Biochemist: The target is a winged helix-turn-helix domain-containing protein: MKPEEVFGINAGKVWKILKNSGPLSARDIANKTGLKLTDVYAALGWLGREGKIEIIPPKKPGKGKTLYILTE

The starting antibody Fv is: VH: QVQLVQSGAEVKKPGASVKVSCKASGYTLGLGATNWMRQAPGQGLEWMGWIIKKGNLTTYADKFQGRVTFTLDTSISTAYMELSRLRSDDTAVYYCARRDIRPSPDGGEKVIWGQGTLVTVSS VL: DVVMTQSPLSLPVTLGQPASISCRSSQSLLNELGNYMLHWYLQKPGQSPQLLIYLASNRASGVPDRFSGSGSGTDFTLKISRVEAEDVGVYYCMQTAYLPYTFGQGTKLEIK

Where do they meet?

Structural biologist: Mainly along the target's strands at Glu54 to Ile56 and Tyr68 to Leu70, its loop residues Pro57 to Pro61, its tail, and helical Tyr41. Target residues carry no prefix; H: and L: mark the heavy and light chains, each numbered sequentially. Every structure and binding outcome here is a prediction from a modeled interface, not a measurement.

Biochemist: What happens with L:alanine 97 to tryptophan and L:tyrosine 101 to alanine, both in CDR-L3?

Structural biologist: Predicted binding is about level, so the start remains our baseline. The tryptophan packs against Pro57 and Thr66, where alanine only grazed the loop, while L:Ala101 gives up Pro57. These may offset each other, though the whole pose also shifts.

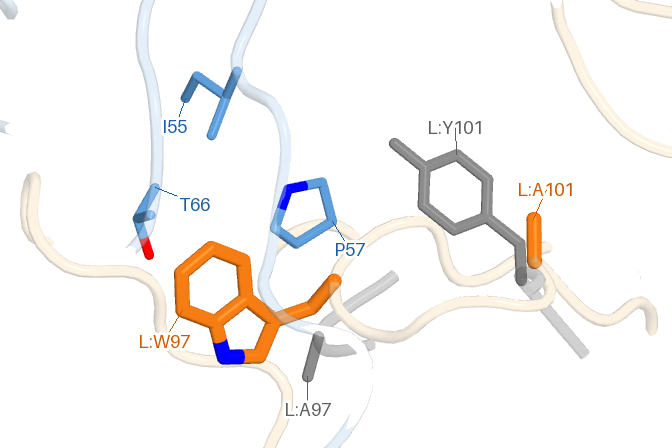
L:alanine 97 to tryptophan and L:tyrosine 101 to alanine near Pro57 and Thr66, with old side chains gray, new ones orange and target residues blue. Dashes in these pictures mark polar contacts in a single prediction; the description keeps to bonds found in a majority of the models.

Biochemist: And H:glycine 32 to threonine in CDR-H1, with L:leucine 33 to phenylalanine in CDR-L1?

Structural biologist: That is a predicted loss. The extra bulk adds no packing: threonine merely brushes Glu54, and phenylalanine meets Tyr41 as leucine did. Meanwhile, neighboring H:Ala33 and L:Glu32 stop packing against Glu54 and Tyr41 respectively, which suggests crowding.

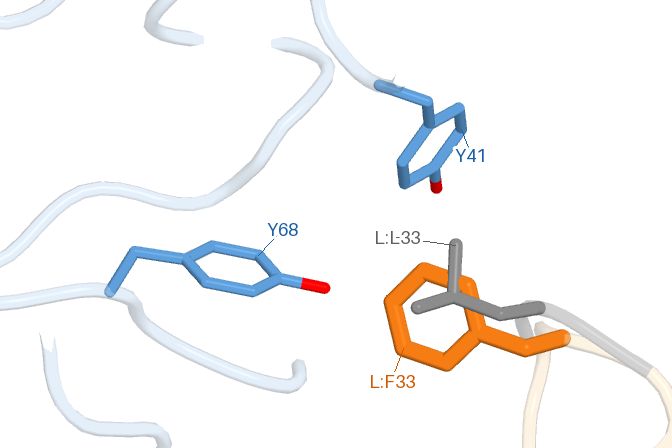
L:leucine 33 to phenylalanine beside target Tyr41 and Tyr68.

Biochemist: How about H:glycine 32 to lysine with L:glutamate 32 to valine?

Structural biologist: Expected binding hardly changes. The lysine forms a salt bridge with Glu54 and a hydrogen bond to the Ile53 backbone. Valine keeps Thr66 contact but cannot make glutamate's hydrogen bonds to Tyr41 and Tyr68, so one chain may gain what the other gives up.

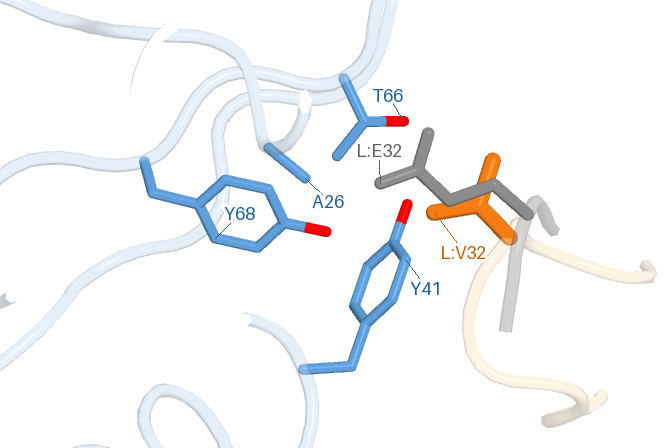
L:glutamate 32 to valine among target Tyr41, Thr66 and Tyr68.

Biochemist: In CDR-L3, what of L:alanine 97 to leucine and L:leucine 99 to isoleucine?

Structural biologist: This mutant is expected to be a much weaker binder. In the baseline, L:Leu99 rests against Pro57 and shares a backbone hydrogen bond with Pro58. The mutant cannot be placed reliably on the target, so contacts cannot explain the result.

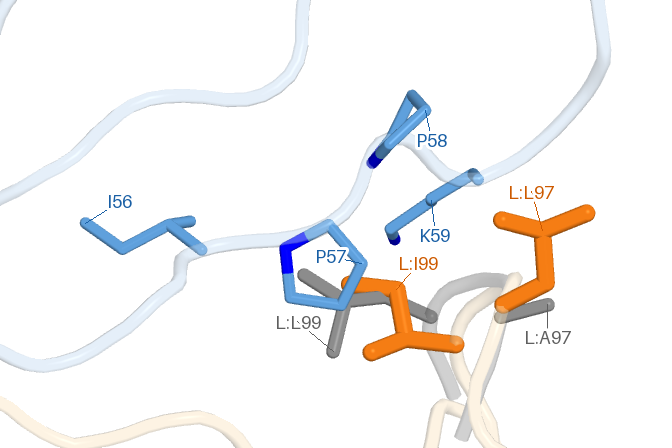
L:alanine 97 to leucine and L:leucine 99 to isoleucine near target Pro57 and Pro58.

Biochemist: What about H:glycine 32 to methionine with L:leucine 99 to isoleucine?

Structural biologist: A predicted gain, and both replacements enter the baseline. Methionine's flexible side chain lies against Gly51 and Glu54, which glycine scarcely reached, and isoleucine preserves the Pro57 and Pro58 contacts. The added packing may help, but CDR-H2 contacts also rearrange, and neither replacement is isolated.

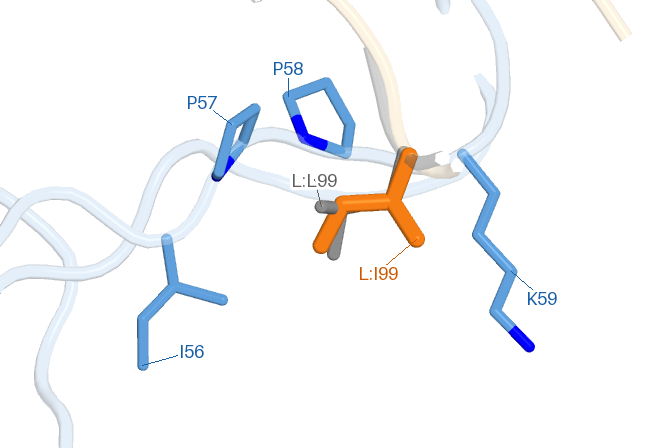
L:leucine 99 to isoleucine alongside target Ile56 through Lys59.

Biochemist: And H:tryptophan 50 to arginine in CDR-H2, with L:glutamate 32 to aspartate?

Structural biologist: We expect a weaker binder. Arginine trades hydrophobic packing against Ile56 for a hydrogen bond to the Ile55 backbone. Aspartate bonds to Thr66 but loses both tyrosines, plausibly because it is one carbon shorter than glutamate.

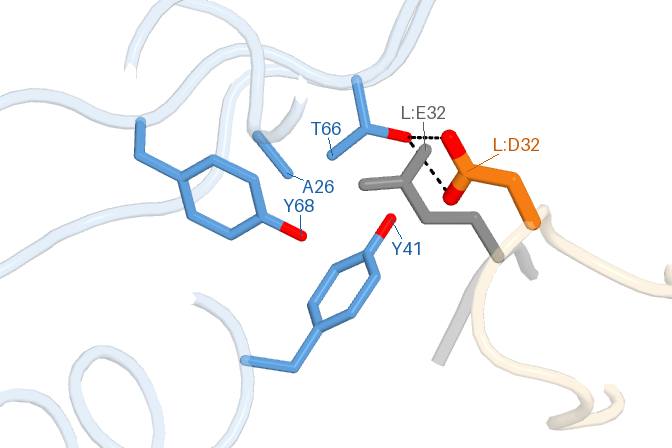
L:glutamate 32 to aspartate with target Tyr41, Thr66 and Tyr68.

Biochemist: How does H:lysine 54 to isoleucine fare with L:leucine 33 to phenylalanine?

Structural biologist: The predicted loss is large. In the baseline's CDR-H2, H:Lys54 bonds to the Lys19 backbone and lies against Ile69, Leu70 and Glu72. Isoleucine's side chain cannot donate that bond, but with no trustworthy model of this complex, the cause stays uncertain.

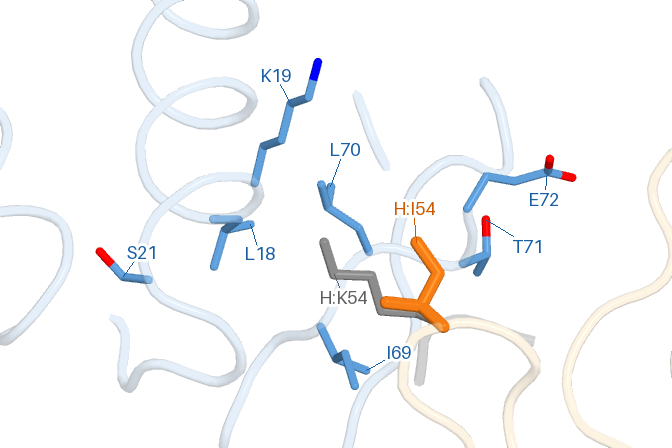
H:lysine 54 to isoleucine near target Lys19, Ile69 and Glu72.

Biochemist: What about H:leucine 31 to threonine in CDR-H1, plus L:glutamate 32 to methionine?

Structural biologist: That pair is expected to bind far more weakly. H:Leu31 only skims the target, whereas L:Glu32 holds two tyrosine hydroxyls, a job that suits methionine poorly. Yet valine was tolerated there in another pairing, and no dependable pose emerges to explain the difference.

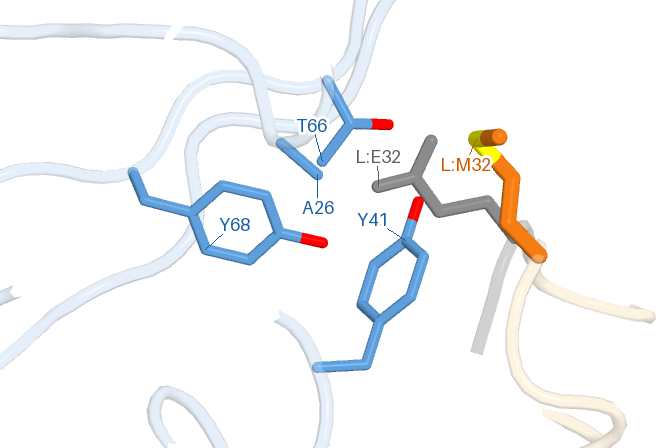
L:glutamate 32 to methionine beside target Tyr41 and Tyr68.

Biochemist: And H:leucine 57 to valine in CDR-H2, with L:tyrosine 98 to methionine in CDR-L3?

Structural biologist: They bring a large predicted loss. The tyrosine spans Pro58, Lys59, Lys60 and Pro61, while methionine retains only Pro61. A broad ring probably suits this surface of prolines and lysine stems better. Valine does pack against Ile69, but L:Glu32 also loses its packing against Tyr41 and Thr66.

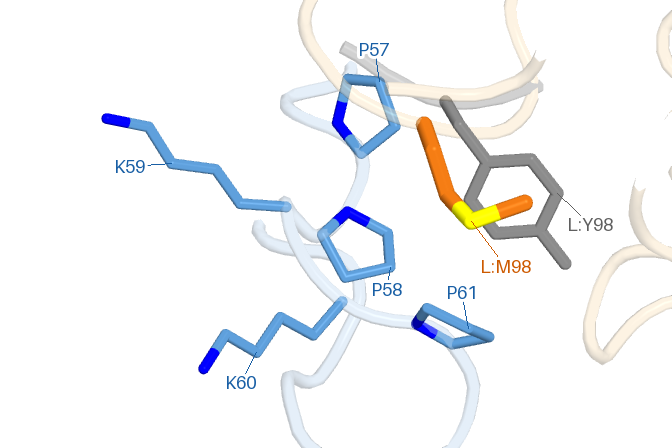
L:tyrosine 98 to methionine along target Pro57 through Pro61.

Biochemist: What does H:leucine 29 to phenylalanine do with L:isoleucine 99 to leucine?

Structural biologist: The prediction is essentially unchanged, and the baseline stays. Neither residue at H:29, in CDR-H1, makes lasting contact with the target. Both isomers at L:99 meet Pro57 and keep the backbone bond to Pro58.

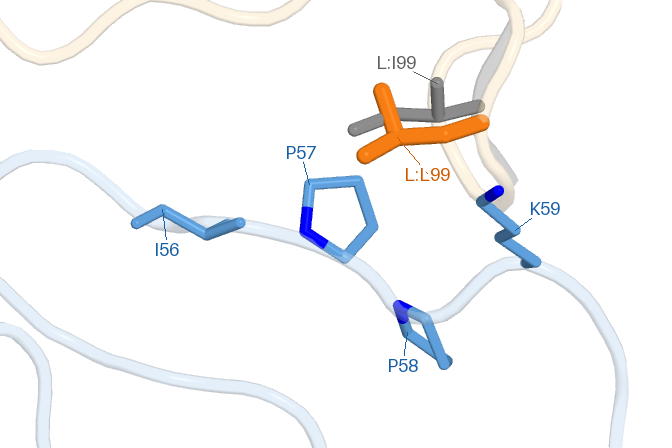
L:isoleucine 99 to leucine beside target Pro57 and Pro58.

Biochemist: And H:lysine 54 to histidine with L:isoleucine 99 to leucine?

Structural biologist: This mutant is expected to be a stronger binder and becomes the baseline. Histidine keeps lysine's packing and the backbone bond with Thr71, but bonds to the backbone of Glu72 instead of Lys19. A compact polar ring may fit well here. Contacts at L:99 are unchanged, though the result belongs to the pair.

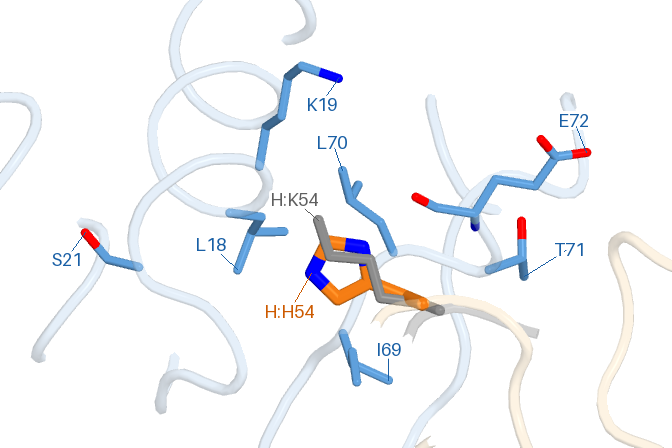
H:lysine 54 to histidine among target Lys19, Thr71 and Glu72.

Biochemist: How about L:glutamate 32 to tyrosine and L:alanine 97 to isoleucine?

Structural biologist: A steep loss is predicted, with no reliable pose to inspect. The pair removes the carboxylate serving Tyr41 and Tyr68 and adds a branched side chain near Pro57. Either could matter, although size alone at L:97 seems an unlikely cause, since tryptophan was accommodated.

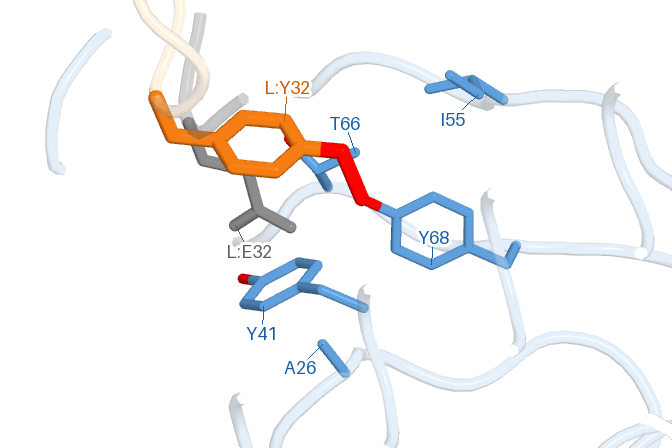
L:glutamate 32 to tyrosine near target Tyr41, Ile55 and Tyr68.

Biochemist: What of H:methionine 32 to leucine with H:histidine 54 to glutamate?

Structural biologist: Expect a much weaker binder. Leucine loses the packing that methionine now makes against Gly51 and Thr71. H:Glu54 stays beside the target's tail but loses Ile69 and the hydrogen bonds to Thr71 and Glu72. Its negative charge may be unwelcome next to Glu72.

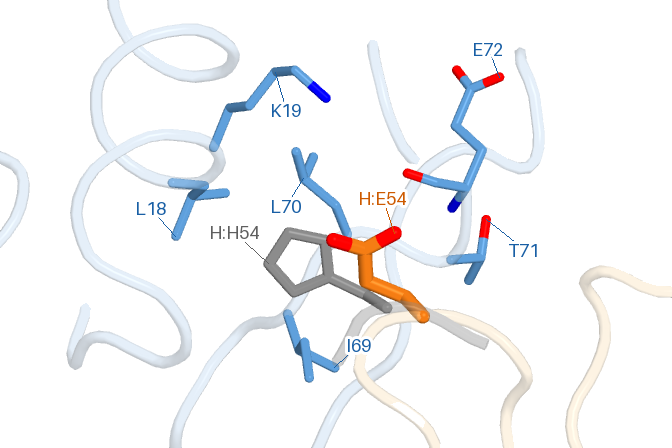
H:histidine 54 to glutamate beside target Ile69 through Glu72.

Biochemist: And H:asparagine 56 to arginine in CDR-H2, with H:isoleucine 101 to threonine in CDR-H3?

Structural biologist: Predicted binding holds steady, so neither is kept. H:56 has no persistent target contact either way, and threonine meets Gly51 as isoleucine did. H:His54 adds a bond to the Ser21 backbone without evident benefit.

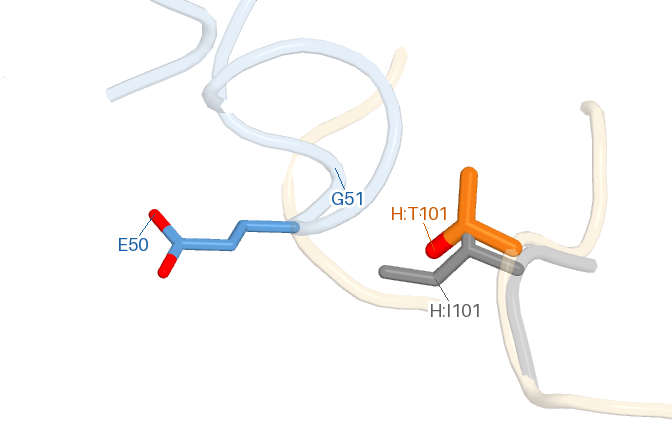
H:isoleucine 101 to threonine near target Glu50 and Gly51.

Biochemist: What follows from H:arginine 99 to lysine in CDR-H3 and L:tyrosine 101 to arginine?

Structural biologist: Neither a gain nor a loss is predicted, and the baseline stands. A faint Gly48 contact at H:99 disappears, as do Pro57 packing at L:101 and the bond from L:Glu32 to Tyr41. Possibly compensating, H:Ile52 reaches Ile56 and framework H:Asp62 forms a salt bridge with Lys59.

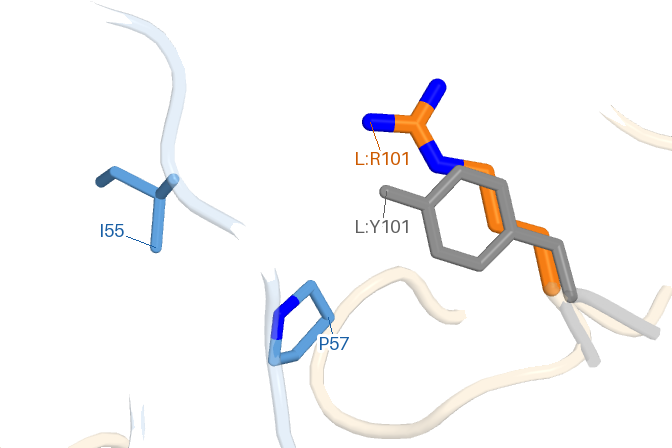
L:tyrosine 101 to arginine beside target Ile55 and Pro57.

Biochemist: And H:methionine 32 to glycine with L:tyrosine 101 to phenylalanine?

Structural biologist: This gives a predicted gain, and both are kept. Phenylalanine still covers Pro57, so that contact needs no hydroxyl. Glycine surrenders methionine's packing, but H:Ile52 gains Ile56, and H:His54 exchanges its Thr71 bond for bonds to the Leu18 and Ser21 backbones. The heavy-chain loops may settle differently, though neither replacement can be credited alone.

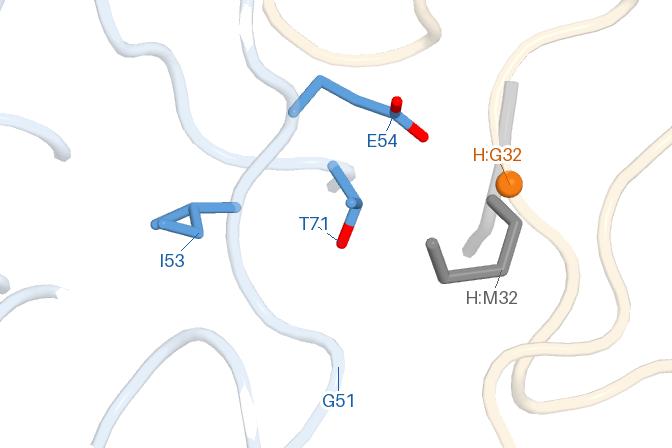
H:methionine 32 to glycine near target Gly51, Glu54 and Thr71.

Biochemist: Which design ranks best overall?

Structural biologist: That mutant, with this sequence: VH: QVQLVQSGAEVKKPGASVKVSCKASGYTLGLGATNWMRQAPGQGLEWMGWIIKHGNLTTYADKFQGRVTFTLDTSISTAYMELSRLRSDDTAVYYCARRDIRPSPDGGEKVIWGQGTLVTVSS VL: DVVMTQSPLSLPVTLGQPASISCRSSQSLLNELGNYMLHWYLQKPGQSPQLLIYLASNRASGVPDRFSGSGSGTDFTLKISRVEAEDVGVYYCMQTAYLPFTFGQGTKLEIK

It differs from the start only at H:His54 and L:Phe101, yet is expected to be a much stronger binder, and its modeled interface is confident.

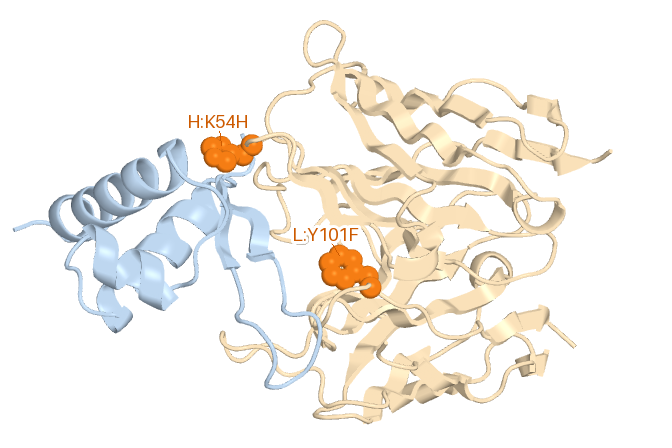
The final complex, with the target pale blue, the binder pale orange and side chains that differ from the start as orange spheres.

Biochemist: So what does this target want from a binder?

Structural biologist: On the heavy chain, the predictions favor histidine at H:54, packing against Ile69 and Leu70 while hydrogen bonding to exposed target backbone. Hydrophobic H:Trp50, H:Ile52 and H:Leu57 together cover Ile56 and Ile69, while positive H:Lys53 and H:Arg99 pair with Glu72 and Glu54 respectively. Glycine suffices at H:32.

On the light chain, they favor tyrosine at L:98 across the proline-rich loop, leucine or isoleucine at L:99 and phenylalanine at L:101 against Pro57, and glutamate at L:32 to reach both target tyrosines.

Because replacements come in pairs, the cautions are tentative. The predictions disfavor isoleucine or glutamate at H:54, losing the rings at H:50 or L:98, leucine or isoleucine at L:97, phenylalanine at L:33, and aspartate, methionine or tyrosine at L:32.